The target is an acetyltransferase from Gammaproteobacteria: MLIKKAVSLLQLLHSQVIYKFCMKSFGSKSRIISPMLIVNPKYIEIGRGVLIRDGLRLEVVDPQNDVVISIGDNVNIEQNCHIIGRVRVSIGDNVTITGNCSIVDVSHPYEDINDKTKIGQRISNVAQPVIIGDGTFIGFGSHISPGVTIGKHCVVGAGAVVTRSIPDYSVVAGIPAKIIKRFSFEDNEWINIAS

The starting binder is a nanobody, numbered sequentially rather than by an antibody scheme: QVKLEESGGGLVQAGRSLRLSCAASEHLDSLASVGWFRQAPGKERESVAVIYTIVSFTSYADSVKGRFTISRDNAKKTLYLQMNSLKPEDTAVYYCAAEDYERGGEYSWGQGTQVTVSS

Here is the predicted structure of the unmutated complex.
């Protein structure tokens, strides 16, 4: 539809003016549509051809590095996603993150029952970066926990809560997420995993 | 599970350099991350430097940035920590550690090597 093409072009031009100015880098042909909140954008790098849809919360809190959130090329992030970084959230190339996902590298310690600080105000002093490898698909409504590395060419099933790192070429599902398939290079096929 | 063996610790004067090595039983690229941690007397273990193997990201503690360099030799399955401009505050047991996909992302640890920096 010609109206859709005109709107897309305007969104592109708006993004290229605004976010190239305020982000550490913002690649060509990338768009962020109607974000809910962007905080500390000078610590954020976004590659080329990235499309981020409505409702994004993209936030750097207490930045520990010059680049805290890094998003590669040809990434799609659907509606209402939350990406929150302190140390590093790294999203590779050709990643798809569907709607209502959260990716957070900040955890809140709870073990000291004598500390009067409410848990939500406690921030772990352990670096817990989150890394999502090239070509991975994150299903709708998934949560990626602090300290998780998801390898390349993985599939995270809808509604999964990923609490442990996942090697390349894996399919995971559930709460907490478990590997249900892996690609076997020895057998040249996907193998079902009994958990 | 990956087995890790550190070497290269010792007593060194402040301002001098020391290089730690860690031999791994598996290819380093098969691990999610590999790195160095340290624990000083009476303190909690802290990360010093960590390589995340599938991306171009290496994490350093603020206290060692610019002085320490982590590197690896994949052919030798060996991880290194070059520690320059050492300070008494760097005195600790240094551990090699790896996040192993086969252990569900839990860390495997070496036995540790003592580094003592004298004034």
């Amino acid at each position: 539809m010609l109206i859709k093409k005109a709107v897309s072009l305007l969104q592109l031009l708006h993004s290229q003016v605004i976010y190239k100015f305020c982000m550490k880098s913002f690649g060509s042909k990338s768009r962020i549509i109607s974000p809910m909140l962007i905080v500390n954008p000078k610590y954020i790098e976004i590659g080329r051809g990235v499309l981020i849809r409505d409702g994004l919360r993209l936030e750097v809190v207490d930045p520990q590095n010059d680049v805290v959130i890094s998003i590669g090329d040809n990434v799609n992030i659907e509606q209402n996603c939350h990406i929150i970084g302190r140390v590093r959230v790294s999203i590779g190339d050709n990643v798809t993150i569907t709607g209502n996902c959260s990716i957070v590298d900040v955890s809140h310690p709870y073990e000291d029952i004598n500390d009067k600080t409410k848990i939500g105000q406690r921030i772990s002093n352990v670096a817990q970066p989150v890394i999502i490898g090239d070509g991975t698909f994150i299903g709708f409504g998934s949560h990626i926990s602090p300290g998780v590395t998801i390898g390349k060419h993985c599939v995270v099933g809808a509604g999964a809560v990923v609490t442990r790192s996942i090697p390349d070429y894996s399919v995971v599902a559930g709460i907490p997420a478990k590997i249900i398939k892996r690609f076997s290079f020895e057998d040249n096929e996907w193998i079902n995993i009994a958990s | 599970q990956v087995k890790l063996e550190e070497s290269g610790g010792g007593l060194v004067q402040a301002g001098r350099s020391l290089r730690l090595s860690c031999a791994a039983s598996e290819h380093l690229d098969s691990l999610a991350s590999v790195g160095w941690f340290r624990q000083a007397p009476g303190k909690e273990r802290e990360s010093v430097a960590v390589i995340y193997t599938i991306v171009s990201f290496t994490s350093y503690a603020d206290s060692v940035k610019g002085r320490f360099t982590i590197s690896r030799d994949n052919a030798k399955k060996t991880l290194y920590l070059q520690m320059n401009s050492l300070k008494p505050e760097d005195t600790a047991v240094y551990y090699c550690a790896a996040e192993d996909y086969e252990r569900g992302g839990e860390y495997s640890w070496g036995q540790g090597t003592q580094v003592t920096v004298s004034s």

The site is mostly loops. The binder's CDR2 lies against target Arg88, Pro129 and Ile131, while CDR3 covers target Ser165 through Pro167. Binder Glu102 and Glu106 form salt bridges with target Arg182 and Arg164, respectively. All structures and binding effects here are computed and would need experiments to confirm them. Each step makes swaps in the parent, the best binder so far.

Does F57M, replacing the CDR2 ring that rests on target Arg88 and Pro129, leave binding unchanged?

No, predicted binding drops sharply, and the parent stays. The variant cannot be placed reliably on the target. Methionine is hydrophobic too, but its flexible chain may be a poor substitute for a flat ring.

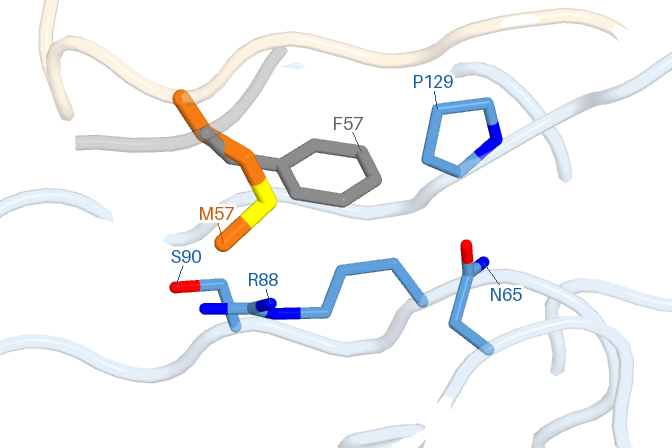
F57M laid onto the parent's pose, with the old side chain gray, the new one orange, and target Arg88 and Pro129 among the blue residues. Here and below, any dashes link polar atoms that lie close in one sampled model; the text goes by what most predictions agree on, which may be fewer bonds.

Would you expect S59G with Y101N to loosen the binder's hold, given that Ser59 in CDR2 grazes target Ala127 and Tyr101 in CDR3 covers target Ser165, Ile166 and Pro167?

Yes, the modelled hold loosens greatly, and neither swap is kept. No dependable binding position emerges. Small, polar asparagine may cover the isoleucine and proline poorly, though the glycine could also contribute.

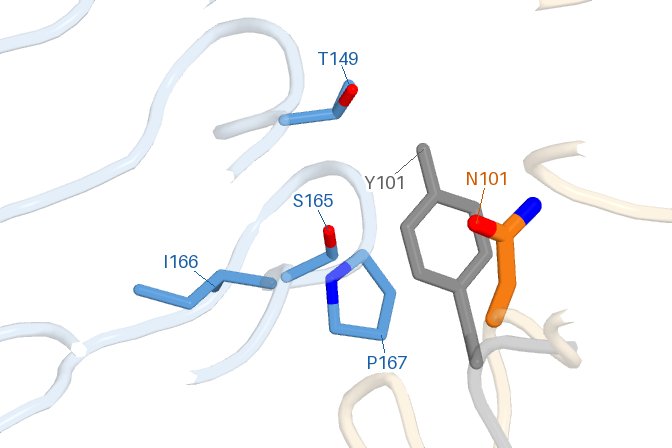
Y101N beside target Ser165, Ile166 and Pro167.

Do Y52S and G104Q weaken the interaction, when Tyr52 in CDR2 sits against target Pro129 and Ile131, and Gly104 in CDR3 skims target Arg164 and Ser165?

Yes, the predicted interaction is far weaker, so the parent stands. The complex's arrangement becomes uncertain. Serine may leave a hydrophobic patch uncovered, or glutamine may crowd the CDR3 contact.

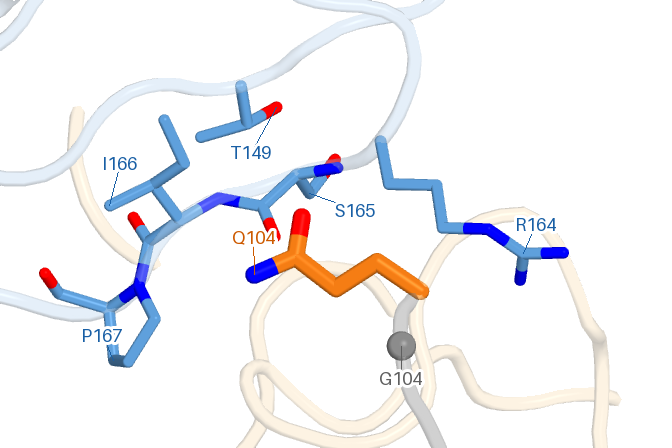
G104Q laid onto the parent's pose, near target Arg164 and Ser165.

How does predicted affinity change with Y101N and G105P, which replace the tyrosine over target Ser165 through Pro167 and a CDR3 glycine brushing Ser165?

It falls steeply, and the pair is dropped. The binder finds no convincing placement. Asparagine is again a suspect, but proline restricts the backbone and could distort the loop by itself.

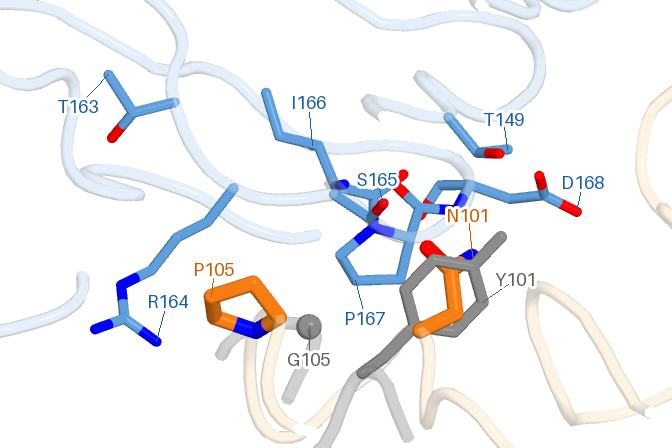
Y101N and G105P laid onto the parent's pose, along target Thr163 through Asp168.

Do I54D and F57L leave binding unchanged, given that CDR2's Ile54 meets target Ile131, Thr149 and Gly151, and its Phe57 meets target Arg88 and Pro129?

No, computed binding goes far down, and the parent remains. The new contacts cannot be trusted. A charge beside target Ile131 may be costly, as may losing the ring.

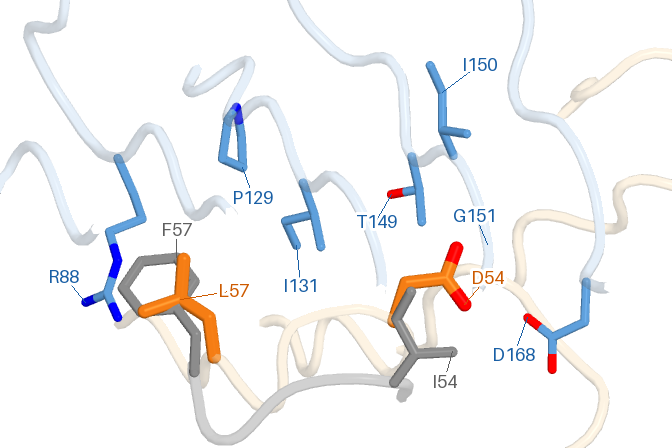
I54D and F57L laid onto the parent's pose, near target Arg88, Pro129, Ile131 and Thr149.

Would you expect S59Y, at the CDR2 serine that only just reaches target Ala127, to loosen the hold?

No, the predicted hold tightens, and this becomes the parent. Tyr59 lies against target Val87 and Ala127. In the binder's framework, Glu46 now touches target Asn125, and Ser47 forms a backbone-to-backbone hydrogen bond with it. The ring probably fills space that serine left open, helping the framework settle.

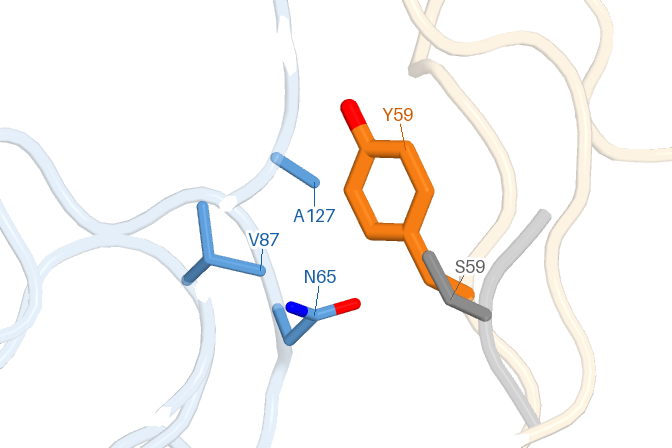
S59Y beside target Asn65, Val87 and Ala127.

Do F57I and Y59F weaken the interaction, with binder Phe57 resting on target Arg88 and Pro129, and binder Tyr59 on target Val87 and Ala127?

Yes, the modelled interaction weakens severely, and both swaps are discarded. No reliable complex is predicted. Losing the ring at 57 would fit the earlier results, but the missing hydroxyl at 59 could matter too.

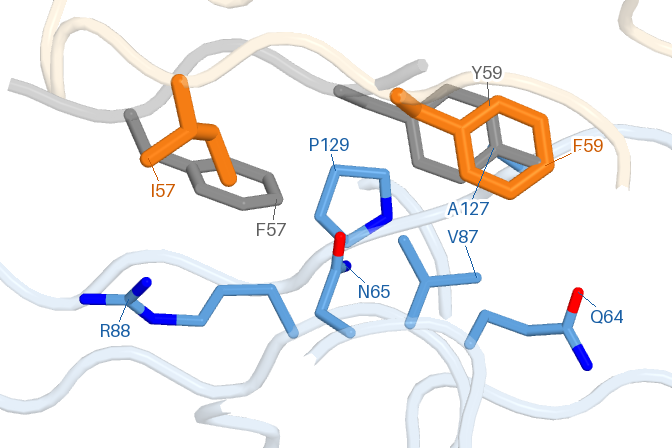
F57I and Y59F near target Val87, Arg88, Ala127 and Pro129.

What happens to predicted affinity with I54G, which removes the side chain lying against target Ile131 and Thr149?

It falls, so the parent keeps Ile54. Glycine makes no lasting contact with the target. Lost packing or a floppier CDR2 could account for the decline.

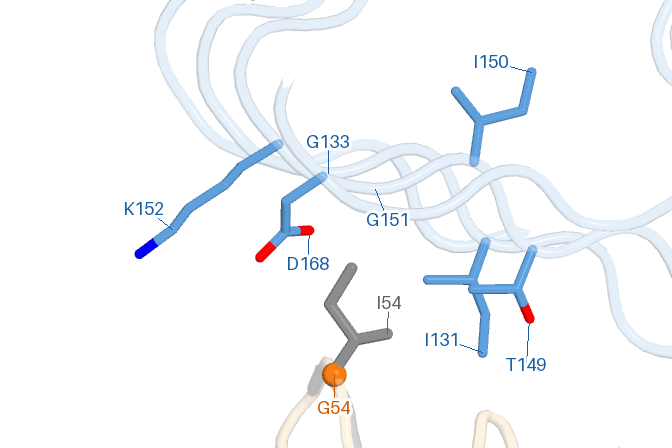
I54G near target Ile131, Thr149 and Gly151.

Do Y101M and G104H leave binding unchanged, where the tyrosine covers target Ser165 through Pro167 and the glycine lightly touches target Arg164 and Ser165?

No, predicted binding goes down heavily, and the parent stays. Binder His104 hydrogen-bonds to the backbone of target Pro146 and Gly147 and presses against Gly147, Val148, Thr163 and Arg164. Yet binder Met101 only grazes target Ser165, and binder Glu46, Tyr52 and Glu99 lose their respective contacts with target Asn125, Ile131 and Ser165. Histidine may win its contacts by displacing the rest of the interface.

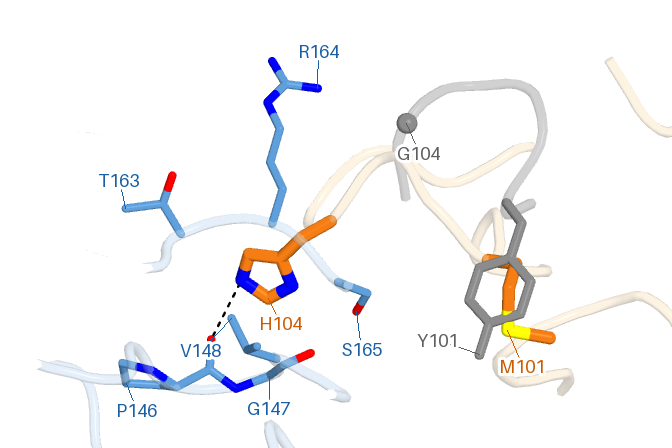
Y101M and G104H, with the parent laid onto the new pose, near target Pro146, Gly147, Arg164 and Ser165.

Would you expect Y52I and Y101F to loosen the hold, given that the first tyrosine meets target Pro129 and Ile131, and the second target Ser165 through Pro167?

Yes, the computed hold is much looser, and neither swap survives. The binder's position is left in doubt. Since phenylalanine preserves the ring at 101, the reshaping at 52 seems the likelier cause, though this step cannot separate them.

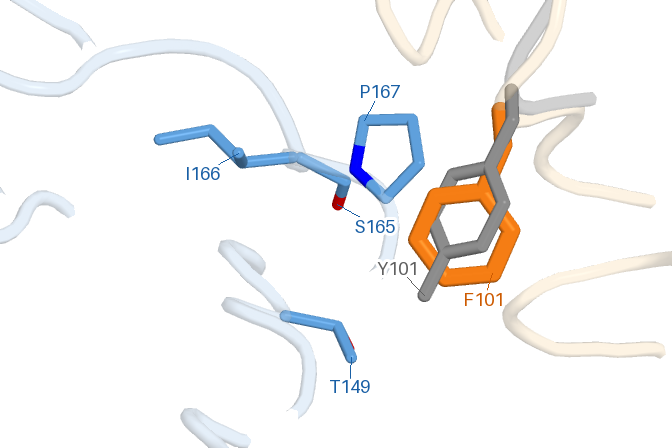
Y101F beside target Thr149, Ser165, Ile166 and Pro167.

Do V55I and Y101I weaken the interaction, replacing a CDR2 valine on target Ile131 and the tyrosine on target Ser165 through Pro167?

No, the predicted interaction tightens, and both swaps enter the parent. Binder Ile55 still meets target Ile131, while binder Ile101 keeps the tyrosine's partners and adds target Thr149. Binder Glu102 also gains contact with target Pro167. Branched hydrophobic chains may fit these patches more snugly, but neither swap can be credited alone.

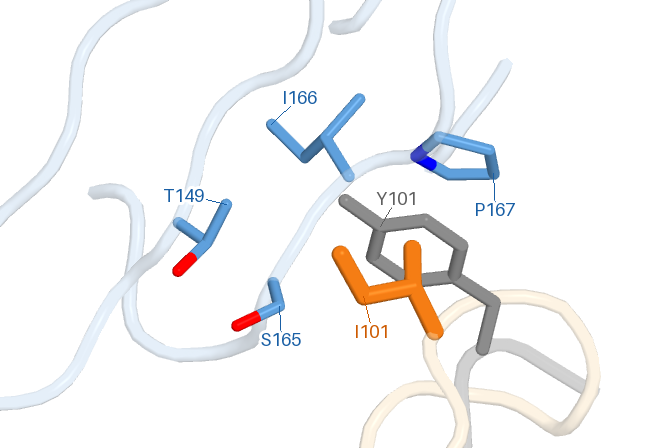
Y101I beside target Thr149, Ser165, Ile166 and Pro167.

How does predicted affinity respond to L31F and Y59S, when Leu31 in CDR1 has no consistent target contact and binder Tyr59 covers target Val87 and Ala127?

It falls a long way, and the parent is retained. Binder Phe31 gains no steady contact, and binder Ser59 hardly reaches the tyrosine's partners. The framework loses its contacts with target Asn125 and its hydrogen bond to target Ala127. This mirrors S59Y, suggesting that the ring supports those contacts.

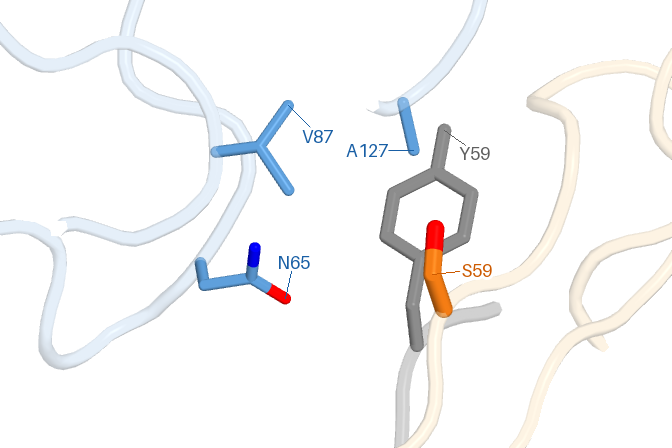
Y59S beside target Asn65, Val87 and Ala127.

Do Y52L and E99H leave binding unchanged, with binder Tyr52 now resting on target Pro129, and Glu99 in CDR3 hydrogen-bonded to target Ser165?

No, modelled binding goes down, and the pair is set aside. The leucine touches target Pro129 and Ile131, and the histidine keeps the hydrogen bond, so local contacts do not explain the decline. It may arise elsewhere, as binder Phe57 and Glu106 lose packing against target Val87 and Arg164, respectively.

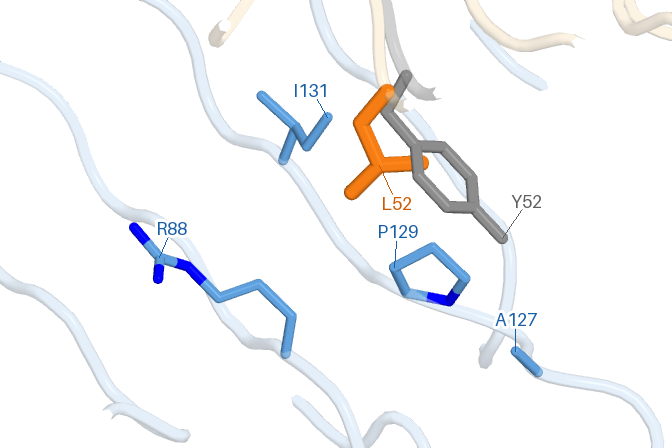
Y52L near target Pro129 and Ile131.

Would you expect I55G and F57R to loosen the hold, when the isoleucine lies on target Ile131 and the phenylalanine now meets target Asn65, Val87 and Arg88?

Yes, the predicted hold loosens drastically, and the parent stands. No credible placement results. Glycine removes a hydrophobic side chain, and arginine may be repelled by target Arg88; either could be responsible.

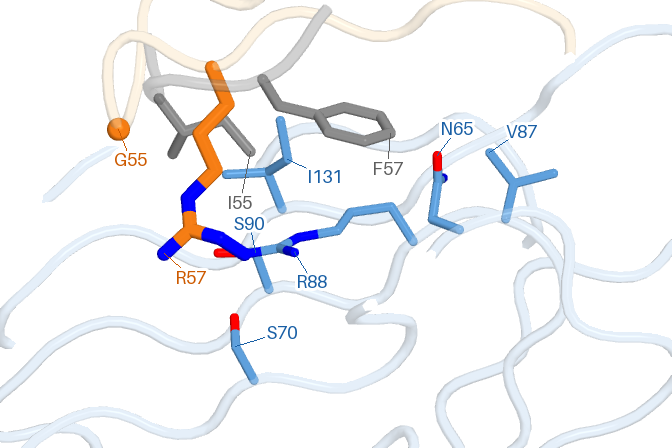
I55G and F57R near target Asn65, Val87, Arg88 and Ile131.

Do I54K and E99Q weaken the interaction, now that binder Ile54 only brushes target Ile131 and Thr149, while binder Glu99 hydrogen-bonds to target Ser165?

No, the computed interaction tightens, making this the parent. The lysine just grazes target Thr149, and the glutamine target Gly147. However, binder Arg103 gains a backbone hydrogen bond to target Arg164, and binder Gly104 pairs backbone to backbone with target Ser165. The benefit may come indirectly from CDR3 settling closer, through either swap or both.

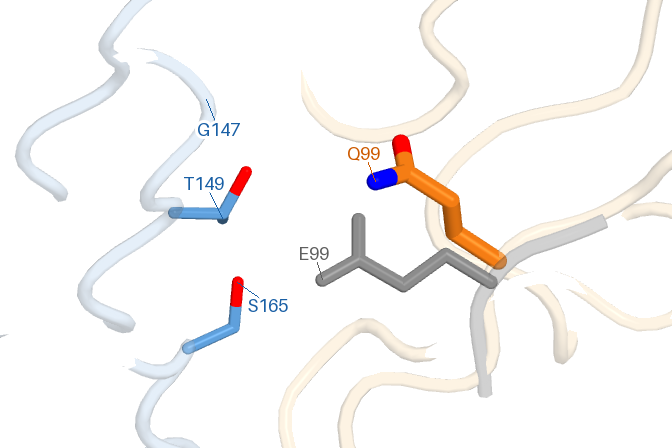
E99Q near target Gly147, Thr149 and Ser165.

What becomes of predicted affinity with F57Y and I101M, replacing the ring on target Asn65, Val87 and Arg88 and the isoleucine on target Thr149 and Ser165 through Pro167?

It falls, and neither swap is kept. The tyrosine hydrogen-bonds to target Asn65 and rests against it and Arg88, but loses Val87. Methionine retains the isoleucine's partners, while binder Glu106 loses packing against target Arg164. The new hydrogen bond may not repay the lost packing.

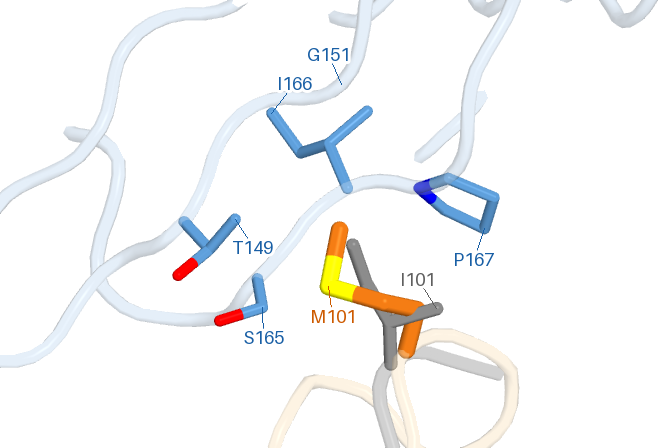
I101M beside target Thr149, Ser165, Ile166 and Pro167.

Which design comes out best?

It carries I54K, V55I, S59Y, E99Q and Y101I, and is predicted to bind far better than the start: QVKLEESGGGLVQAGRSLRLSCAASEHLDSLASVGWFRQAPGKERESVAVIYTKISFTYYADSVKGRFTISRDNAKKTLYLQMNSLKPEDTAVYYCAAQDIERGGEYSWGQGTQVTVSS

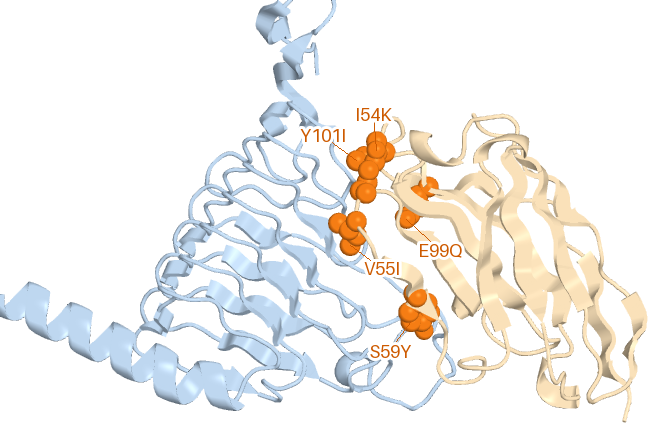
The whole final complex, with the target pale blue, the binder pale orange and side chains that differ from the start as orange spheres.

What does this target want from a binder?

The predictions favor an aromatic CDR2. The clearest cases, backed by single swaps, are binder Phe57 against target Asn65, Val87 and Arg88, and binder Tyr59 against target Val87 and Ala127, apparently supporting the framework's contacts with target Asn125. Paired swaps suggest keeping binder Tyr52 and Ile55 over the hydrophobic patch around target Ile131.

In CDR3, they favor hydrophobic Ile101 against target Thr149 and Ser165 through Pro167, and Gly104 close enough for backbone hydrogen bonding. Binder Glu102 and Glu106 pair with the target's arginines, though neither is varied here. Binder Lys54 and Gln99 are favored together despite little direct contact.

The predictions argue against glycine at binder position 54, serine at 59 and losing the ring at 57. Less certainly, they disfavor asparagine at 101 and bulk at 104. A new contact appears worthwhile only when the rest of the interface stays in place.